Biochemist: The target is a Methanobacteriales protein containing a dinitrogenase iron-molybdenum cofactor biosynthesis domain, and the binder is a nanobody.

Target sequence: MFGRYRFGSIEYGNKEYNHDIIVHIDGSVSKREKSLSREKYGTSHILSDREIEKLVNENPDVLVVGCGEVGALKVSDEAKNLVKENGIKLVSLPTPEAIKKFNKLKKEGKKVNALIHVTC

Starting nanobody: QVQLQESGGGLVQAGGSLRLSCAASGRTFSIYAMGWFRQAPGTEREFVAAIGRSSGRTYYADSVKGRFTISIDKAKNTVYLQMNSLKPEDTAVYYCAAFGRGSEYEIDNYWGQGTQVTVSS

Predicted structure:
Amino acid sequence: MFGRYRFGSIEYGNKEYNHDIIVHIDGSVSKREKSLSREKYGTSHILSDREIEKLVNENPDVLVVGCGEVGALKVSDEAKNLVKENGIKLVSLPTPEAIKKFNKLKKEGKKVNALIHVTC
Amino acid sequence: QVQLQESGGGLVQAGGSLRLSCAASGRTFSIYAMGWFRQAPGTEREFVAAIGRSSGRTYYADSVKGRFTISIDKAKNTVYLQMNSLKPEDTAVYYCAAFGRGSEYEIDNYWGQGTQVTVSS
């Protein structure tokens, strides 16, 4: 379950992270691999299909993207297409809203994973 | 669709000031925040500042806190970036951004063409 969010900081499973994270279906947490998007688009502010491939391959019911406090992380068209092609619902919201949606879906028993941008 | 028009860039000496403006036009009613990013050659685009349209809440990158001030004129759908105490490291193309609600589950981001800011030593 996600806990407290502040600009630049996010809690998951009673641990605080000061960087962008991925939450896997099994509840494990890894660091976002920004280089995969940076190499493709020249910026980590556009989320590539390469970055989310592993999340898509987990075959969740819903992939939740926390797009930052104001939503400055853009989900690329290529990433959106990859999610749709695999029958996965995409939720891409400002991070305060995204984490609430994630927790609700997980409580409802859905298979859900997430990529969370913690700054803007 | 939303179009963004930046202005106010230019050449300035270190220690100087510039004021950037960005006017949003088109279907602007869904915009909930606006902000500024910048990109120097050979680097990725980085966050500078953002402001919530209704809340007026501001956010700044650590590198600009205390020197830059973001503000918004909601009636004109225009965001401003006052840049004081400029340093050569602030040299970049500055991009305006607008953040809007595309649907209940999706946001849309809009970007301007950029305006060059050059700070000479």

What is the site like?

Structural biologist: It includes the target's loop around Glu69, Val70, Gly71 and Ala72, and a strand from Lys89 to Leu93, with charged helix residues such as Glu97 and Lys101. Numbering is sequential along each chain, with no antibody scheme. All structures and binding outcomes here are computed, and none has experimental support.

Biochemist: Call the best design so far the template. In the first trial, is Y105W predicted to gain affinity?

Structural biologist: No, predicted affinity is about the same. Like tyrosine, tryptophan at this CDR3 position rests against the target's Lys89 and Lys101 and keeps a backbone-to-backbone hydrogen bond with Ser92. The larger ring finds no new partner.

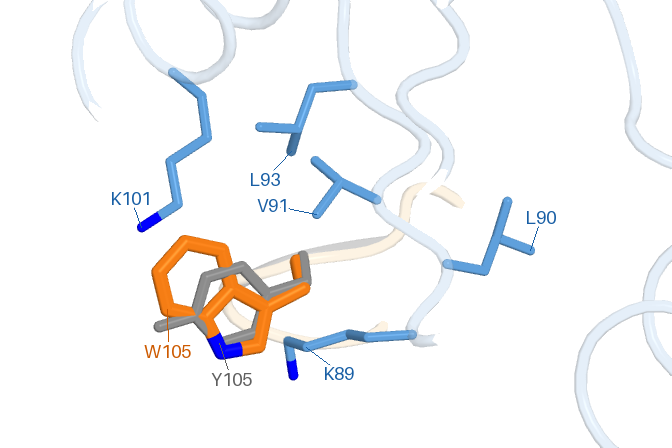
Y105W beside the target's Lys89 and Lys101, with the old side chain gray, the new one orange and target residues blue. These views use one predicted model apiece and draw its polar contacts as dashes; the discussion ignores those that don't recur across predictions.

Biochemist: What's the verdict on I107T, also in CDR3?

Structural biologist: Neutral in the prediction. Isoleucine touches the target's Cys67, Gly71 and Pro94, while the smaller, polar threonine touches Leu93 and Pro94. Both bond to Ser92 through the backbone, which may explain the tolerance.

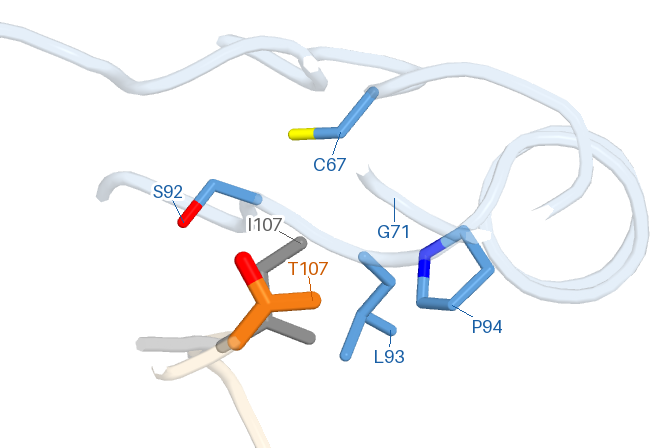
I107T with the target's Cys67, Gly71, Leu93 and Pro94.

Biochemist: Is the F99L variant expected to bind worse than the template?

Structural biologist: No, they're predicted to be comparable. Leucine covers the same target residues as this CDR3 phenylalanine: Val70, Gly71 and Ala72. That nonpolar patch seems not to require a ring.

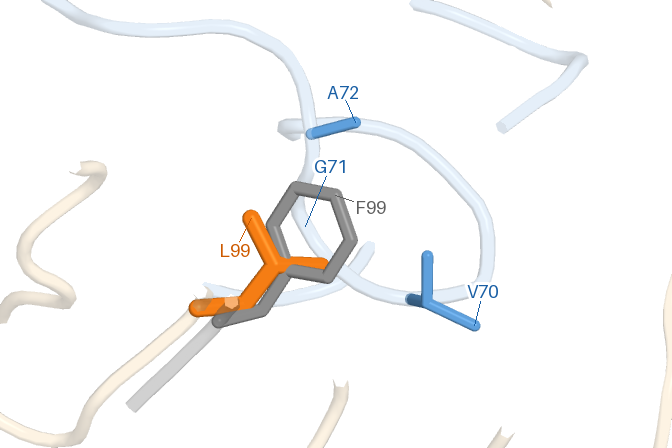
F99L with the target's Val70, Gly71 and Ala72.

Biochemist: Does A33G+F99L+Y105R raise affinity?

Structural biologist: No, predicted binding is far weaker, and no reliable pose emerges to show new contacts. Glycine removes the CDR1 methyl group that touched the target's Val70, and arginine would bring positive charge near its Lys89 and Lys101. F99L was tolerated alone, so I suspect those other changes or the combination.

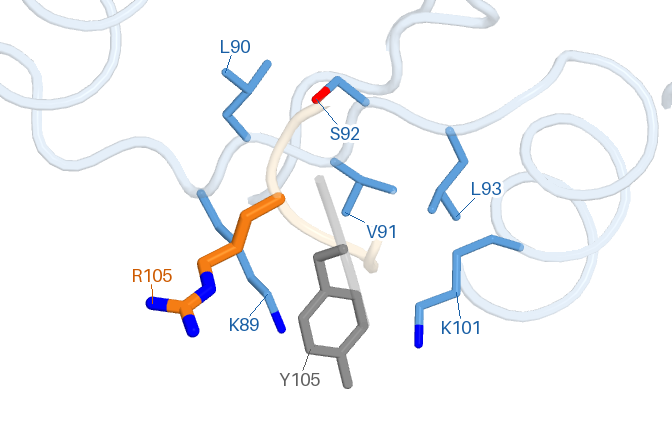
Y105R, laid onto the template's pose, near the target's Lys89 and Lys101.

Biochemist: And the verdict on Y105Q?

Structural biologist: Neutral, with modelled binding essentially unchanged. Glutamine gives up the ring's contact with the target's Lys89 and Lys101 but keeps the Ser92 backbone bond, suggesting the main chain matters more here than the ring.

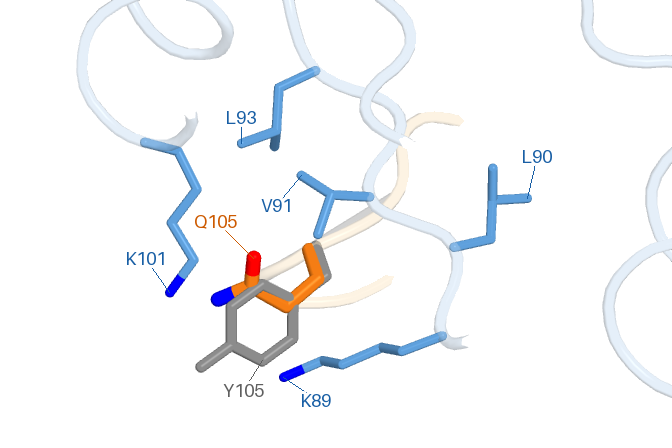
Y105Q near the target's Lys89 and Lys101.

Biochemist: Is Y32R, in CDR1, worse than the template?

Structural biologist: No, predicted binding is comparable. Tyrosine hydrogen-bonds to the backbone of the target's Val70 and lies against Val70 and Pro94. Arginine exchanges all that for a salt bridge with Glu97, apparently an even trade.

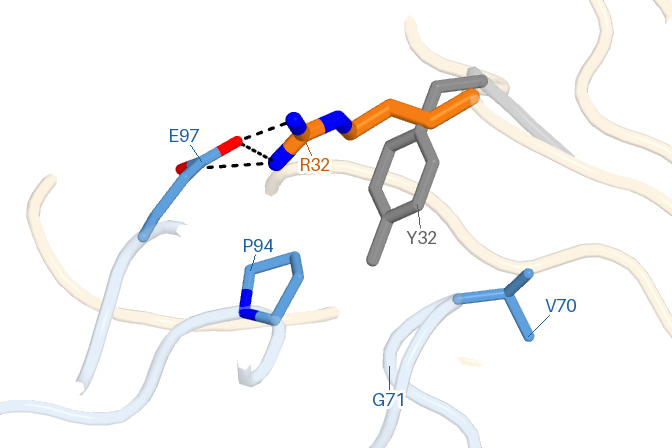
Y32R with the target's Val70, Pro94 and Glu97.

Biochemist: Is F99I a gain-of-affinity change?

Structural biologist: Yes, predicted affinity improves, so this becomes the template. Isoleucine keeps the target's Gly71 and Ala72 but loses Val70. Elsewhere, the binder's Arg57 pairs with Glu69, its Tyr59 reaches Cys120 and its Asn109 backbone bonds to Lys74, while its Glu106 loses a salt bridge with Lys80. The branched side chain may let the interface resettle, but leucine brought some of the same contacts without benefit, so the explanation is incomplete.

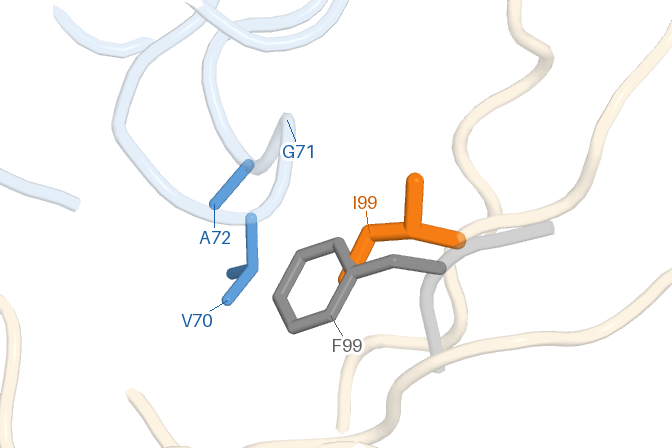
F99I with the target's Val70, Gly71 and Ala72.

Biochemist: What's the verdict on G52Y+G102L+Y105D?

Structural biologist: Favourable: predicted binding improves, and all three enter the template. In CDR2, where glycine had no lasting contact, Tyr52 hydrogen-bonds to the backbone of the target's Glu69 and leans on Val70. CDR3 position 102 has no stable partner before or after. Asp105 replaces ring packing with salt bridges to the target's Lys89 and Lys101, a natural charge match. The binder's Glu106 and Asp108 also gain lysine partners, though its Arg57 releases Glu69. No single change can take the credit.

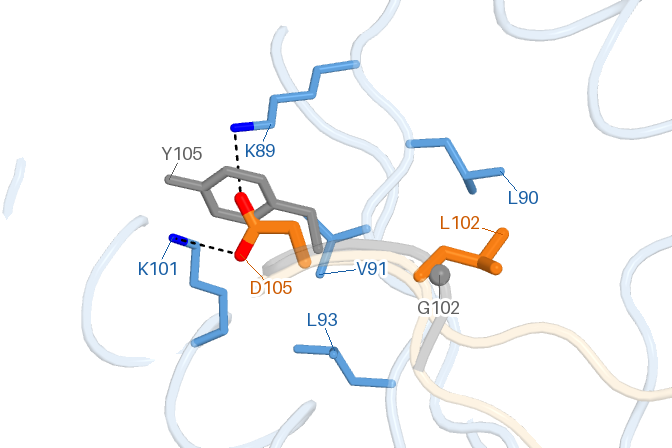
Y105D and G102L, with the target's Lys89, Val91 and Lys101.

Biochemist: Does the D105N variant bind worse than this template?

Structural biologist: No, they're comparable in the model. Asparagine loses the salt bridges but hydrogen-bonds to the target's Lys101 and retains the Val91 contact and Ser92 backbone bond. Negative charge here therefore looks dispensable.

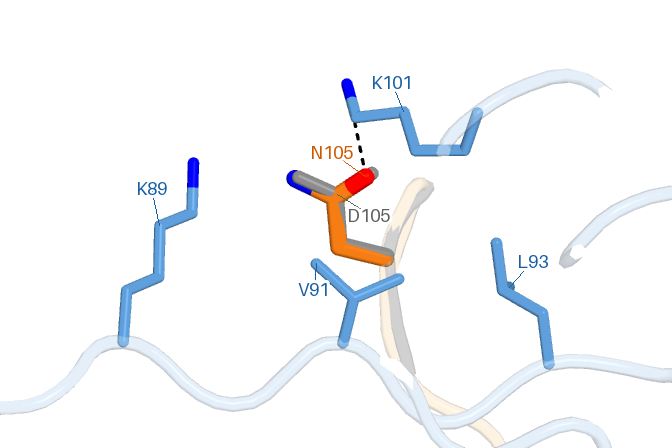
D105N with the target's Lys89, Val91 and Lys101.

Biochemist: Does D105E increase affinity?

Structural biologist: No, computed affinity holds level. Glutamate keeps aspartate's salt bridges to the target's Lys89 and Lys101, and its longer chain also lies along Lys101. Flexible lysines can probably accommodate either length.

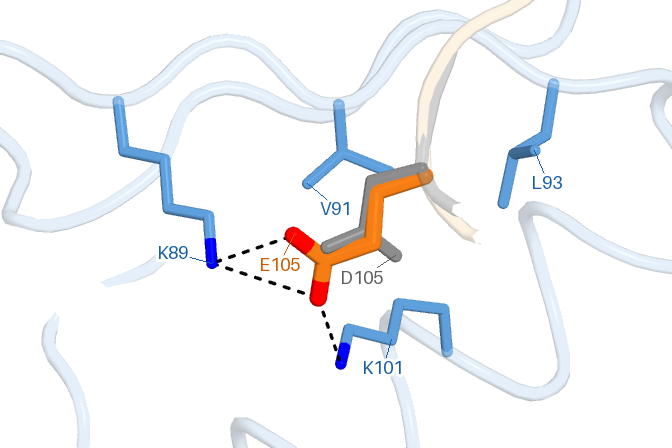
D105E with the target's Lys89, Val91 and Lys101.

Biochemist: What's the verdict on I99F?

Structural biologist: Favourable, with better predicted binding, so phenylalanine returns to the template. Isoleucine by now touches only the target's Gly71, whereas the ring spans Val70, Gly71 and Ala72. The binder's Tyr32 also gains contact with Pro94, although some framework contacts go. Since the opposite swap helped earlier, the preference seems to depend on the changes made in between.

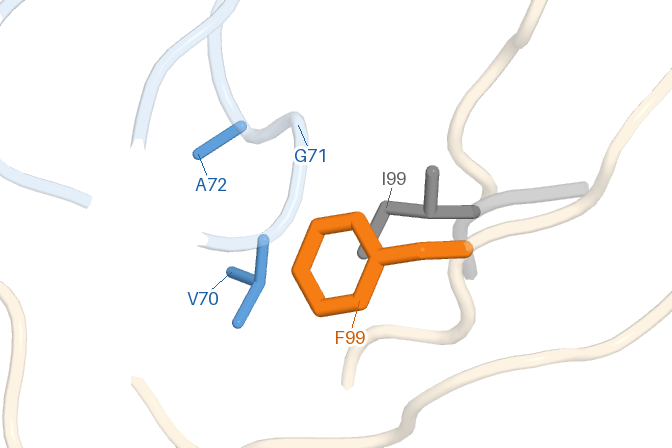
I99F with the target's Val70, Gly71 and Ala72.

Biochemist: Is S54N, in CDR2, worse than the template?

Structural biologist: No, expected binding is similar. Neither serine nor asparagine holds a contact with the target. The binder's Ala33 picks up the target's Val70, to no evident benefit.

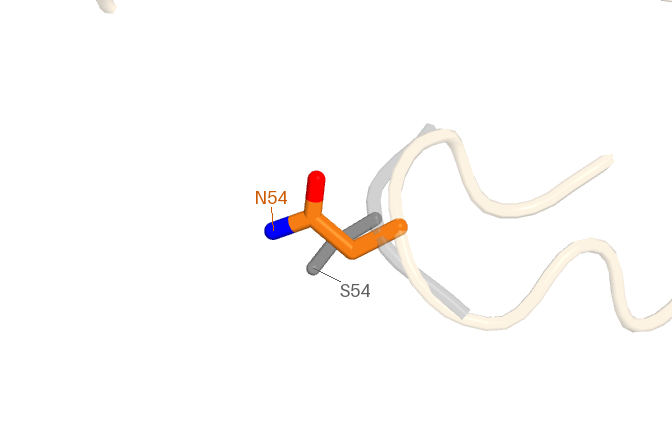
S54N, with no target residue close enough to draw.

Biochemist: Does I107V+D108E+N109H, all in CDR3, gain affinity?

Structural biologist: No, it reduces predicted affinity. Val107 loses isoleucine's contact with the target's Cys67, and Glu108 loses aspartate's salt bridge with Lys74. Asn109 hydrogen-bonded to the backbone of the target's Gly71 and Ala72; histidine keeps only the Gly71 bond and rests against Ala72 and Lys74. Short polar side chains may fit this loop better, but the changes came together.

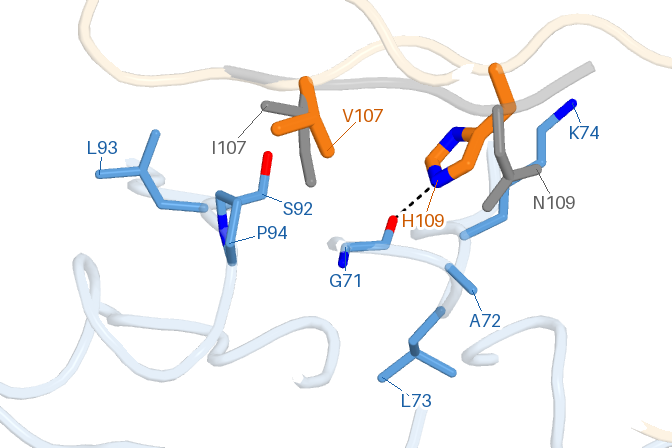
I107V and N109H with the target's Gly71, Ala72, Lys74 and Pro94.

Biochemist: And the verdict on F29S?

Structural biologist: Neutral, by the prediction. This CDR1 position has no persistent target contact with either side chain, so removing the ring appears to cost the interface little.

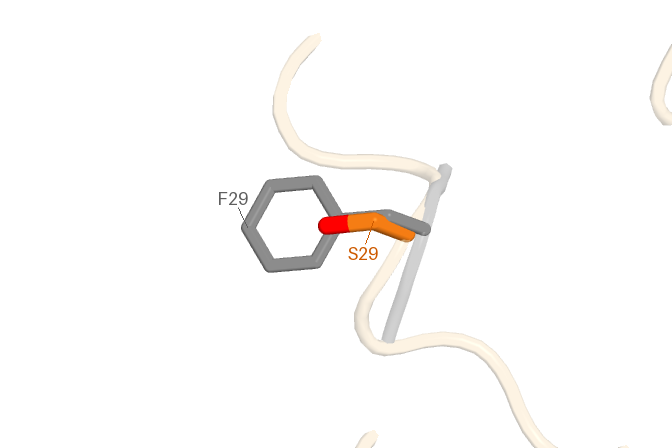
F29S, with no target residue near enough to show.

Biochemist: Is the R101H variant worse at binding?

Structural biologist: No, it's predicted to match the template. This CDR3 arginine forms a salt bridge with the target's Glu97, while the shorter, mostly uncharged histidine only grazes Leu93 and Glu97. The bridge apparently contributes little.

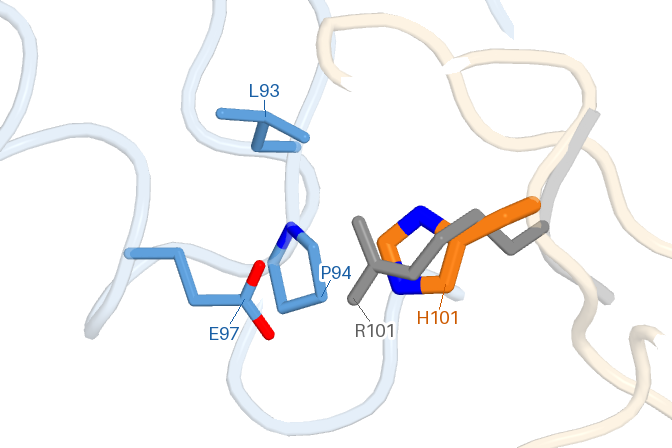
R101H with the target's Leu93, Pro94 and Glu97.

Biochemist: Is I107V alone a gain in affinity?

Structural biologist: No, modelled affinity is about the same. One carbon shorter, valine loses the target's Cys67 but keeps Leu93, Pro94 and the Ser92 backbone bond. That points to D108E, N109H or the combination as the cause of the earlier decline.

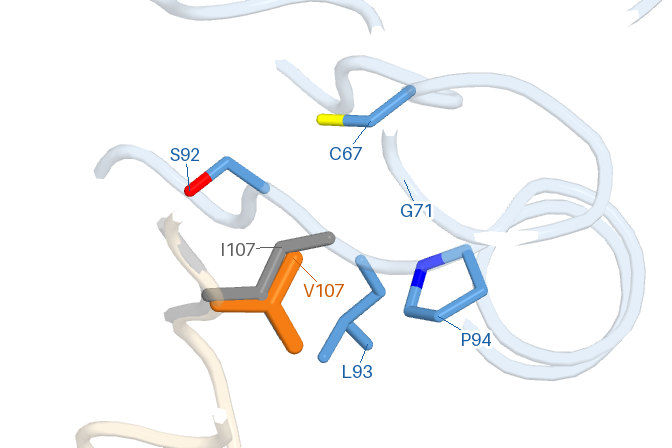
I107V with the target's Cys67, Ser92, Leu93 and Pro94.

Biochemist: What's the verdict on Y59M, in CDR2?

Structural biologist: Favourable: predicted binding improves, giving a new template. Tyrosine hydrogen-bonded to the target's Glu69 and touched Val70. Methionine instead lies against Phe7 and Glu69, and the binder's Arg57 regains its salt bridge with Glu69. A flexible, nonpolar chain may suit Phe7 while freeing the carboxylate for arginine, offsetting some packing lost elsewhere.

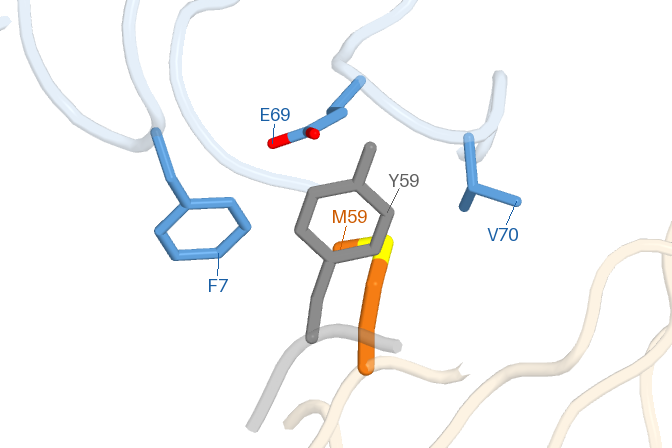
Y59M with the target's Phe7, Glu69 and Val70.

Biochemist: Which design is best overall?

Structural biologist: That one, carrying G52Y+Y59M+G102L+Y105D. It is predicted to bind far better than the start, with a confidently modelled interface.

Final nanobody: QVQLQESGGGLVQAGGSLRLSCAASGRTFSIYAMGWFRQAPGTEREFVAAIYRSSGRTMYADSVKGRFTISIDKAKNTVYLQMNSLKPEDTAVYYCAAFGRLSEDEIDNYWGQGTQVTVSS

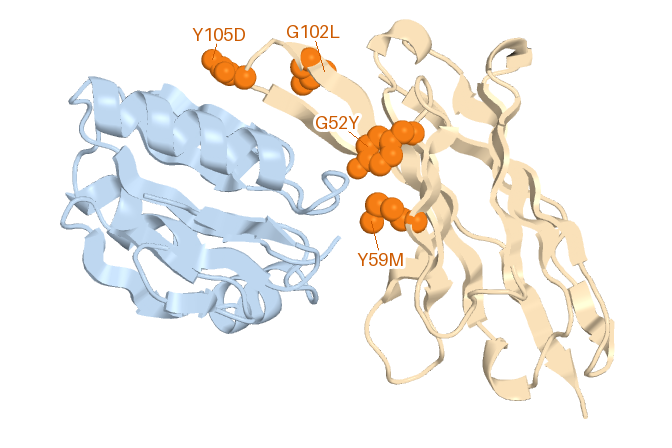
The final complex, with the target pale blue, the binder pale orange and side chains that differ from the start as orange spheres.

Biochemist: So what does this target want from a binder?

Structural biologist: The predictions favor a CDR3 whose backbone pairs with the target's Ser92 at binder positions 105 and 107. Position 105 accepts acidic, amide or aromatic side chains, and 107 takes isoleucine, valine or threonine.

They also favor covering the target's Val70 to Ala72 with a hydrophobic residue at binder position 99, phenylalanine in the final setting. In CDR2, they favor methionine at 59 against the target's Phe7, with the binder's Arg57 and Tyr52 engaging Glu69, though Tyr52 was never tested alone. The binder's short, polar Asp108 and Asn109 seem worth keeping for the target's Gly71 to Lys74 stretch.

They argue against lengthening 108 and enlarging 109 together, and against combining glycine at 33 with arginine at 105, which faces the target's lysines. Both warnings rest on grouped changes.